# Nanobody mutations at a helix-and-strand site on an AsnC family protein

The target was an AsnC family protein from Palleronia, possibly a single domain of it.

Target sequence: MMNCVFIHLRCRPGSTYRVADALALKELHSELYSTSGDWDLLMKVYIPEGQDVGRFINDNFLDIEDIERSLTTLTFKAF

Starting nanobody (VHH): QVQLQESGGGLVQAGGSLRLSCAASGNDFELYIMGWYRQAPGKERELVASIGGFGPTKYADSVKGRFTISRDNAKNTVYLQMNSLKPEDTAVYYCAARYSWPRGFRFLKLQPYSYWGQGTQVTVSS

This is the structural model for those sequences.
Amino acid sequence: MMNCVFIHLRCRPGSTYRVADALALKELHSELYSTSGDWDLLMKVYIPEGQDVGRFINDNFLDIEDIERSLTTLTFKAF
Amino acid sequence: QVQLQESGGGLVQAGGSLRLSCAASGNDFELYIMGWYRQAPGKERELVASIGGFGPTKYADSVKGRFTISRDNAKNTVYLQMNSLKPEDTAVYYCAARYSWPRGFRFLKLQPYSYWGQGTQVTVSS
Repeated sequence: MMNCVFIHLRCRPGSTYRVADALALKELHSELYSTSGDWDLLMKVYIPEGQDVGRFINDNFLDIEDIERSLTTLTFKAF
Repeated sequence: QVQLQESGGGLVQAGGSLRLSCAASGNDFELYIMGWYRQAPGKERELVASIGGFGPTKYADSVKGRFTISRDNAKNTVYLQMNSLKPEDTAVYYCAARYSWPRGFRFLKLQPYSYWGQGTQVTVSS
């Protein structure tokens, strides 16, 4: 069973496409959106049940230097 | 649509070097993530290296420090420089492509590699 999380990303100015490429090379997300407002990207990820969500994100995404901030939203129920 | 043709394979002594090339035909080469995969006899095809249109690269642990992926968007070509070759690098090497970022405001699912070359043999003798 998989847990669905959404991750908002704020990128260094001018780097959003480069960050999107780096994420695509990891092949870990299901969906990636360019967004307006305070965030540049929104990423949908399925994480195996029983895995620590914080550790999964740290181990797989923190090496992308151009990501300045992130916000992870856990989900509990899909309607 | 993209058509891919590999070249540069061959026989080389252990410790030697080879440079593989992959010529891509079609439009919008810079919008593709390009990858090199390899398959040894009796084994599953595995990622060797990949490169996005905007610069990021990824390498399999087994080739880090020895192989370098690069691309020339003006020539629609991706390269794999293979140094310090080992007998375990012996395989058929395939060039592959998938879309990286086709639309700004649209929903984008992670795309599988949809375009593959025919492969080029690399043989490393001991």

The target site comprised a helix face (Y17 to K26), a loop (E27, H29) and strand residues (E31 to S34, L41). Numbering is sequential along each chain, and residues belong to the nanobody unless assigned to the target. All structures and binding changes described here were computed, not measured.

## 1. F54W, R103P, L108F

F54W in CDR2, with R103P and L108F in CDR3, left predicted affinity about the same. The larger W54 ring lay against target Y17, R18 and D21, as F54 had. Position 108 kept its backbone hydrogen bond to target L32, and position 103 still had no stable contact. The starting design remained the parent sequence.

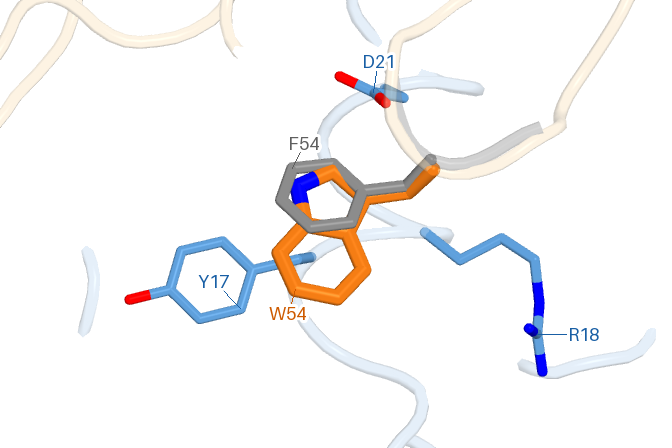
F54W beside target Y17, R18 and D21, with the old side chain gray, the new one orange and target residues blue. Dashes in these pictures mark polar contacts in a single prediction; the text goes by what most predictions agree on, which may be fewer bonds.

## 2. F54W, W101I, R106G

Combining F54W with the CDR3 mutations W101I and R106G was predicted to be harmful. W101 had bridged the target's helix (Y17, A20) and strands (L32, S34, L41). The smaller isoleucine may have left that surface uncovered, but the variant could not be placed reliably.

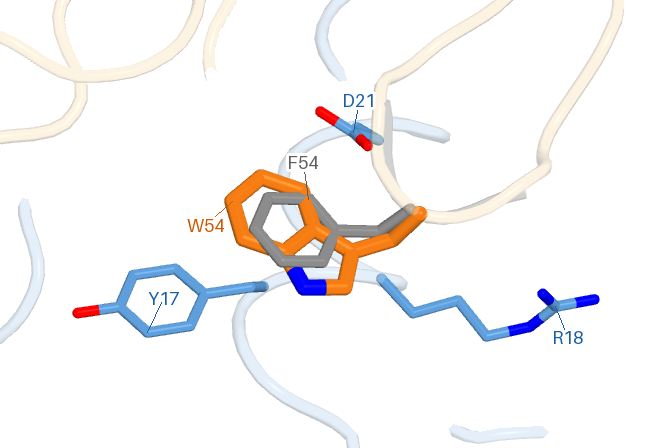
F54W with target Y17, R18 and D21.

## 3. K58V, W101T, R106M

Predicted affinity fell with K58V, W101T and R106M. In CDR2, K58 had rested on target L25 and hydrogen-bonded to its backbone. Valine's side chain cannot make that bond, and threonine offers far less nonpolar surface than tryptophan. Either could have mattered, although the new binding geometry was uncertain.

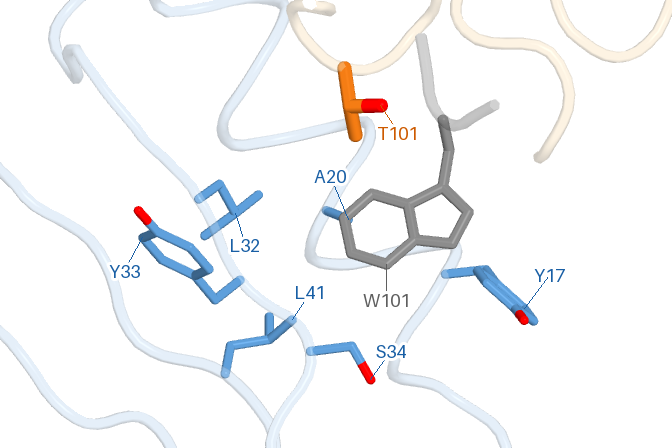
W101T overlaid on the parent's pose, near target Y17, A20, L32 and L41.

## 4. T57M, S100H

T57M in CDR2 and S100H in CDR3 were predicted to be harmless but brought no clear gain, and neither was kept. Histidine preserved serine's hydrogen bond to target D21 and added packing against target D21 and A24. Position 57 still only grazed target L25.

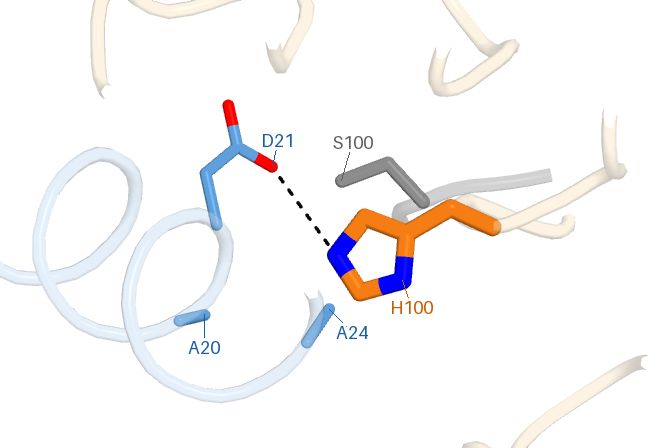
S100H beside target A20, D21 and A24.

## 5. F54W, K58L, L108F

With F54W, K58L and L108F, the modelled interaction got stronger, and this variant became the parent sequence. Leucine gave up lysine's hydrogen bond but stayed against target L25, a natural nonpolar partner. Positions 54 and 108 kept their contacts. Elsewhere, W101 reached target Y33, and the G104 and R106 backbones bonded to target Y17 and S34, respectively, while L110 lost its bond to target S30. Since variant 1 shared F54W and L108F, the difference probably lay in adding K58L or retaining R103.

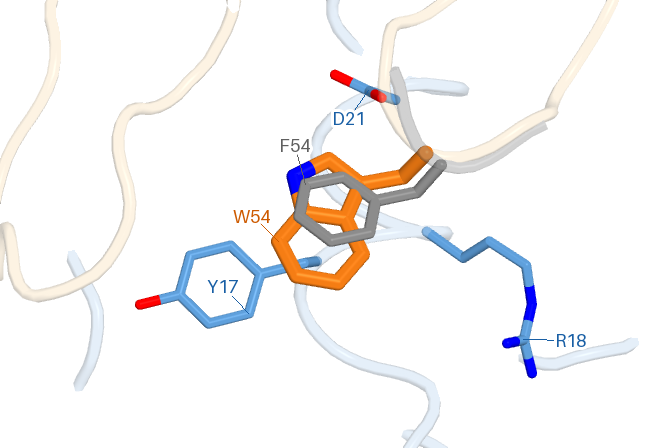
F54W next to target Y17, R18 and D21.

## 6. W101I, R103P, G104E

W101I, R103P and G104E together lowered predicted affinity. None of the three new CDR3 residues held a stable contact, so tryptophan's broad packing and the G104 bond to target Y17 were gone. The R106 bond to target S34 also disappeared, and new F108 packing on target A24 and L32 apparently did not compensate.

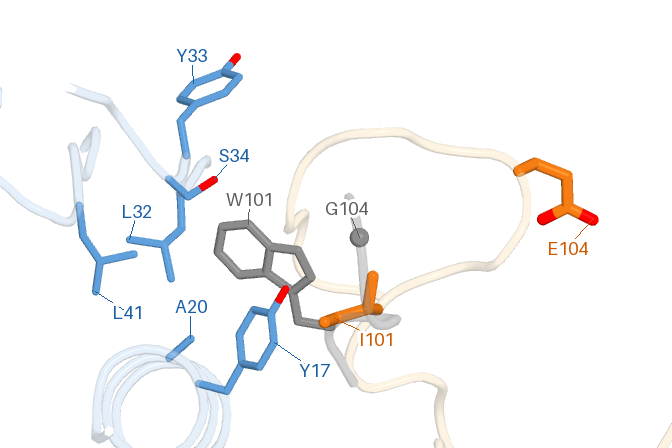
W101I and G104E with target Y17, A20, L32 and S34.

## 7. W101I, G104E, R106G

The modelled interaction weakened with W101I, G104E and R106G. Of tryptophan's partners, I101 retained only target Y17. Positions 104 and 106 lost their backbone bonds to target Y17 and S34, suggesting a more loosely seated loop.

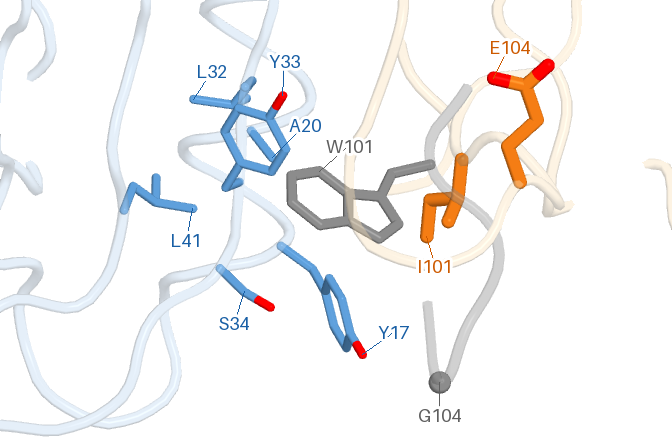
W101I and G104E near target Y17, Y33 and S34.

## 8. S100G, R103P, R106G

S100G, R103P and R106G were predicted to be harmful as a set. G106 added hydrogen bonding to target S34, which F105 now also touched. However, position 100 lost its light contact with target D21, W101 left target L41, and L110 left target H29. The lost packing may have outweighed the gains.

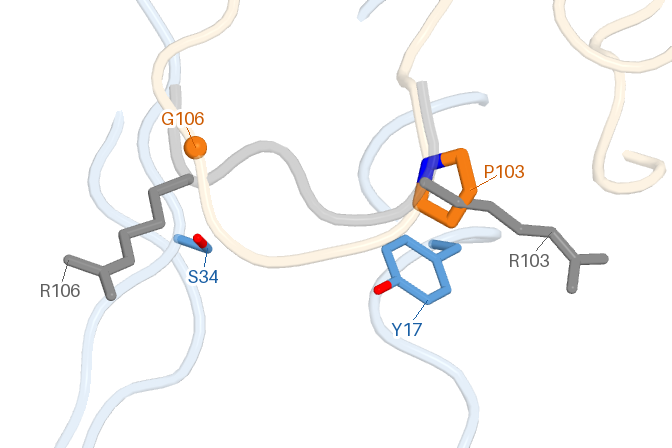
R106G and R103P with target Y17 and S34.

## 9. W101I, R103P, R106G

Introducing W101I, R103P and R106G made predicted affinity fall. All three positions ended up without lasting contacts, and G104 no longer bonded to target Y17. As in variant 6, nothing seemed to replace tryptophan fully.

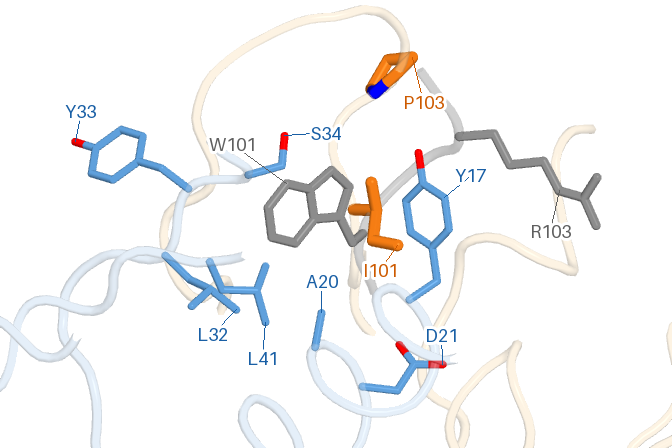
W101I and R103P beside target Y17, A20, D21 and L32.

## 10. L58P, P102L, F105Y

L58P, P102L and F105Y made the modelled interaction much weaker, and no dependable arrangement emerged. L58 had packed against target L25, whereas P102 and F105 had only brushed target Y17. Proline, which lacks a backbone NH, may have distorted the strand at the end of CDR2, although its effect was not isolated.

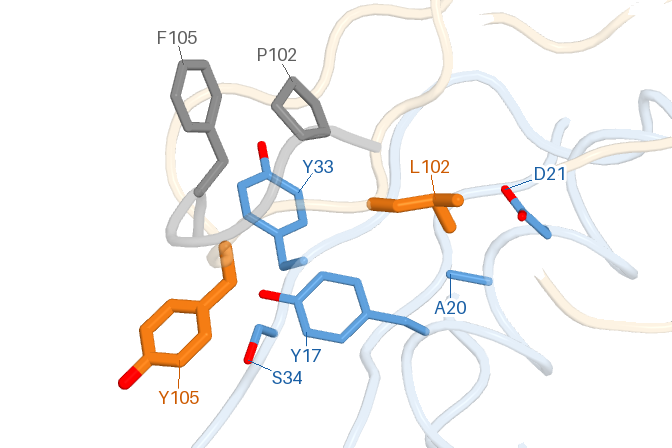
F105Y and P102L overlaid on the parent's pose, near target Y17, A20 and S34.

## 11. G52T, G53M, L110M

Predicted affinity fell sharply with G52T, G53M and L110M. Both CDR2 glycines had sat by target D21, with G53 bonding to it through the backbone, so there may have been no room for side chains. L110 in CDR3 had covered target A24, E27 and H29. The new contacts could not be assigned with confidence.

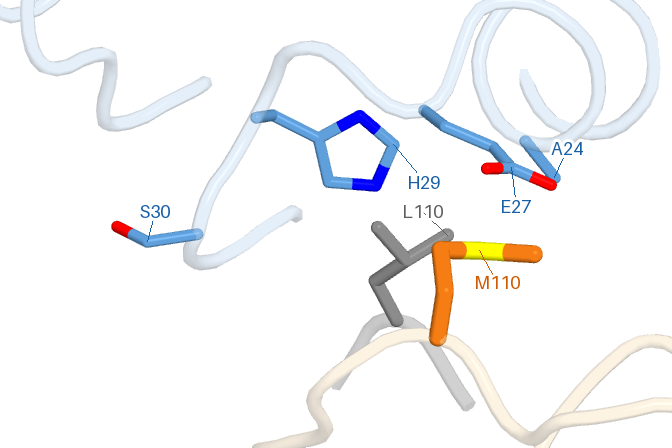
L110M with target A24, E27, H29 and S30.

## 12. S100G, W101I, G104E

S100G, W101I and G104E were predicted to be helpful, and all three entered the parent sequence. I101 lay on the target helix at Y17, A20 and D21, while G100 and E104 made little or no contact. F105 gained packing on target Y17 and A20 and a backbone bond to that tyrosine, and it also touched the target strand. Its ring thus appeared to take over tryptophan's bridging role. Glycine's flexibility at 100 may have allowed this, although variants 6 and 7, which shared the other two mutations, also differed at 103 or 106.

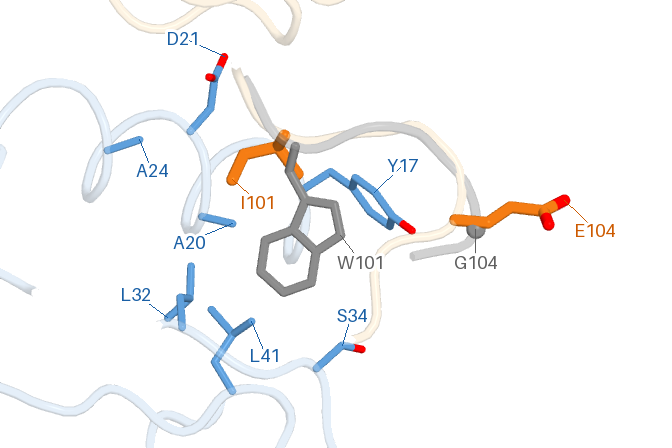
W101I and G104E beside target Y17, A20, D21 and A24.

## 13. R103P, R106G

The pair R103P and R106G was predicted to be very harmful. G106 added hydrogen bonding to target S34, but position 103 lost the backbone bond it had made to target Y17 in the new parent. F105 also came away from target Y17 and A20. Proline's restricted backbone may have disfavored the loop shape that seated this ring.

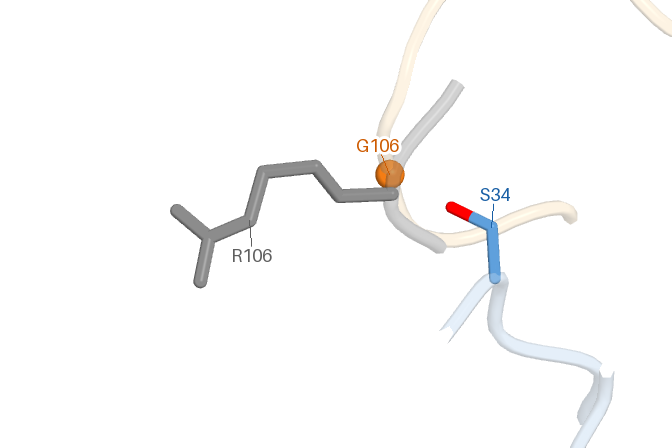
R106G beside target S34.

## 14. R103P, R106G, S114G

R103P, R106G and S114G caused a large drop in predicted affinity. Positions 103 and 106 lost their bonds to target Y17 and S34, and F105 lost packing on target A20 and L32. Position 114 in CDR3 had no stable contact before or after, so any effect there was probably indirect.

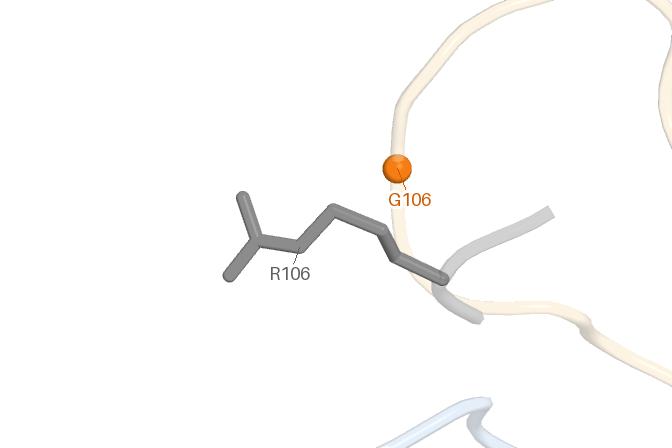
R106G with the parent laid onto the variant's pose and no target residue close enough to draw.

## 15. I33P, F105V

The modelled interaction became far weaker with I33P and F105V. I33 in CDR1 had contacted target A24 and L25, and F105 had spanned the target's helix and strand. Valine was probably too short for that span, and proline may have disturbed CDR1, but the complex was too uncertain to tell.

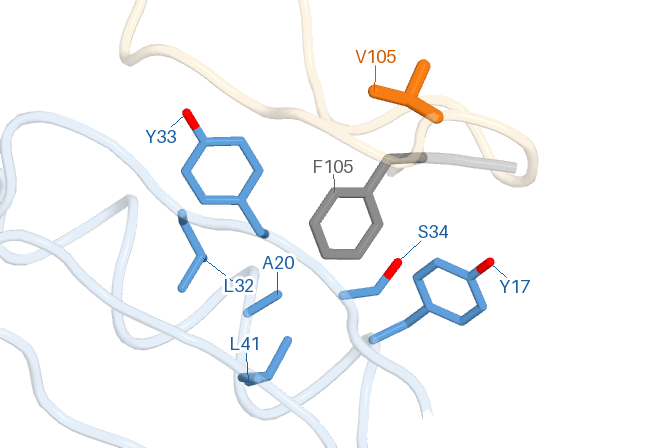
F105V with target Y17, A20, L32, Y33 and S34.

## 16. W54F, I101G, F108L

Predicted affinity fell steeply with W54F, I101G and F108L. F54 still lay on the target helix, but glycine removed the packing at 101, and F105 left target Y17 and A20. L108 shifted to target E31 and Y33 and lost the backbone bond to target L32. The contacts pointed mainly to the loss of nonpolar bulk in CDR3.

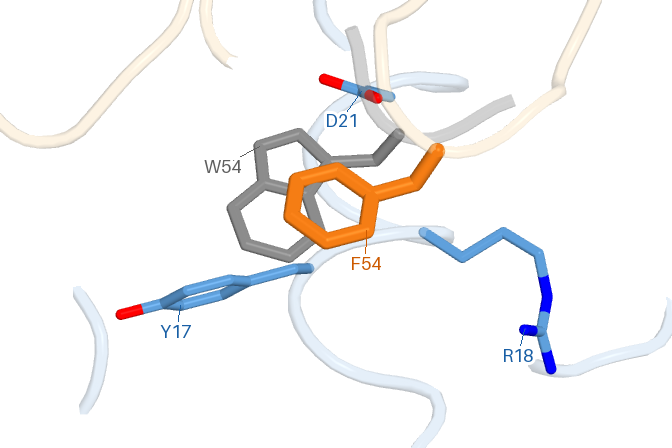
W54F beside target Y17, R18 and D21.

## 17. R106G, K109P

Predicted affinity rose with R106G and K109P, giving a new parent sequence. G106 kept the backbone pairing with target S34 and added hydrogen bonding to it, while P109 gave up lysine's faint contact with target S30. F105 left target Y17 and A20, but F108 and R103 now packed against that tyrosine, and I101 reached target A24. Proline may have stiffened CDR3 in a shape that let F108 bridge the site. Every earlier variant containing R106G had been predicted to be harmful, so any benefit from it probably depended on context.

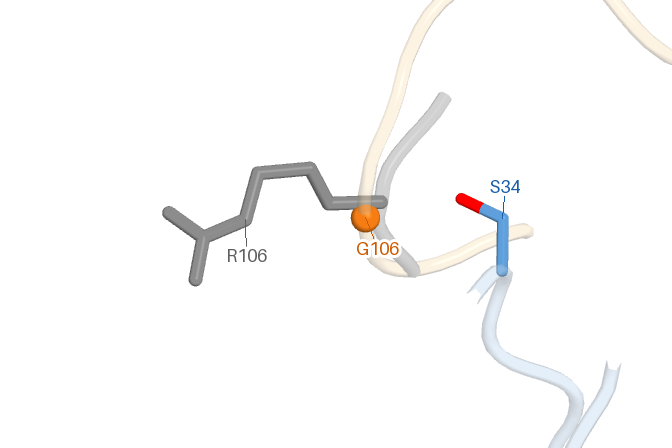
R106G next to target S34.

## 18. G52L, F108I

G52L with F108I was predicted to be strongly harmful, and the binding mode was left unresolved. F108 had covered target Y17, A20, L32 and S34, which the shorter, branched isoleucine might not reach together. Leucine at 52 may also have crowded target D21 and L25, consistent with variant 11.

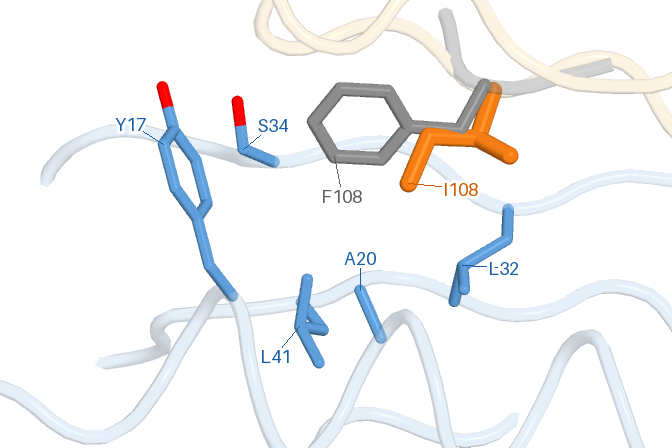
F108I with target Y17, A20, L32, S34 and L41.

## 19. I33F, R103N, G106A

I33F, R103N and G106A greatly weakened the modelled interaction. The original residues had contacted target L25, Y17 and S34, respectively. Extra bulk at 33, shorter reach at 103 or reduced backbone freedom at 106 could each have contributed, but no trustworthy structure distinguished them.

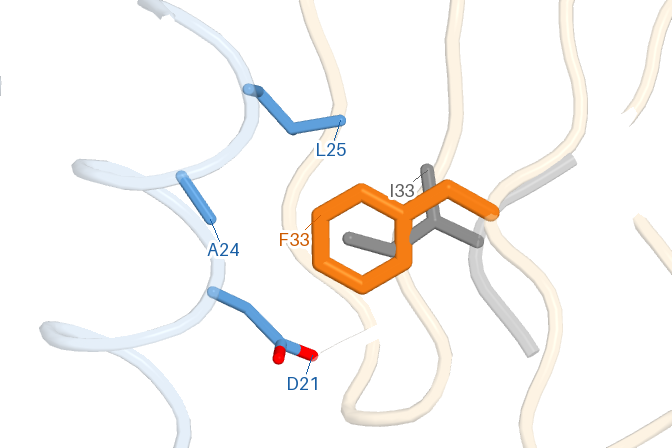
I33F near target D21, A24 and L25.

## The final design and what the predictions favor

Variant 17 was the best overall, with a confidently modelled interface and far higher predicted affinity than the start. It carried F54W, K58L, S100G, W101I, G104E, R106G, L108F and K109P.

Final sequence: QVQLQESGGGLVQAGGSLRLSCAASGNDFELYIMGWYRQAPGKERELVASIGGWGPTLYADSVKGRFTISRDNAKNTVYLQMNSLKPEDTAVYYCAARYGIPREFGFFPLQPYSYWGQGTQVTVSS

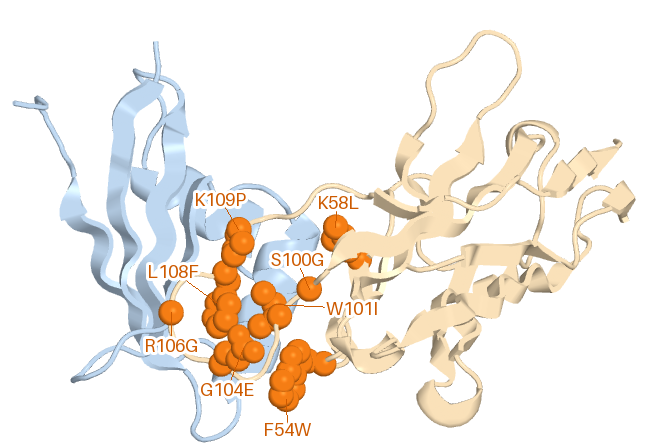
The final complex, with the target pale blue, the nanobody pale orange and mutated side chains as orange spheres.

The predictions favor an aromatic ring between the target's helix (Y17, A20) and strand (L32, S34), supplied successively by W101, F105 and F108. Around it they favor nonpolar cover: an aromatic at 54, P56 and I101 along the target helix, I33 and L58 on target L25, F107 on target E31 and Y33, and L110 by the target loop. Polar anchoring comes mostly from the backbone, with 53 and 54 bonding to target D21, 104 to target Y17, and 106 and 108 to the target strand. R98 adds a salt bridge to target E27.

They disfavor larger residues in place of G52 and G53, proline at 33 or 58, proline at 103 once that position meets the target, and shrinking the bridging ring without a replacement. Because the mutations came in groups, these position-by-position preferences remain inferences.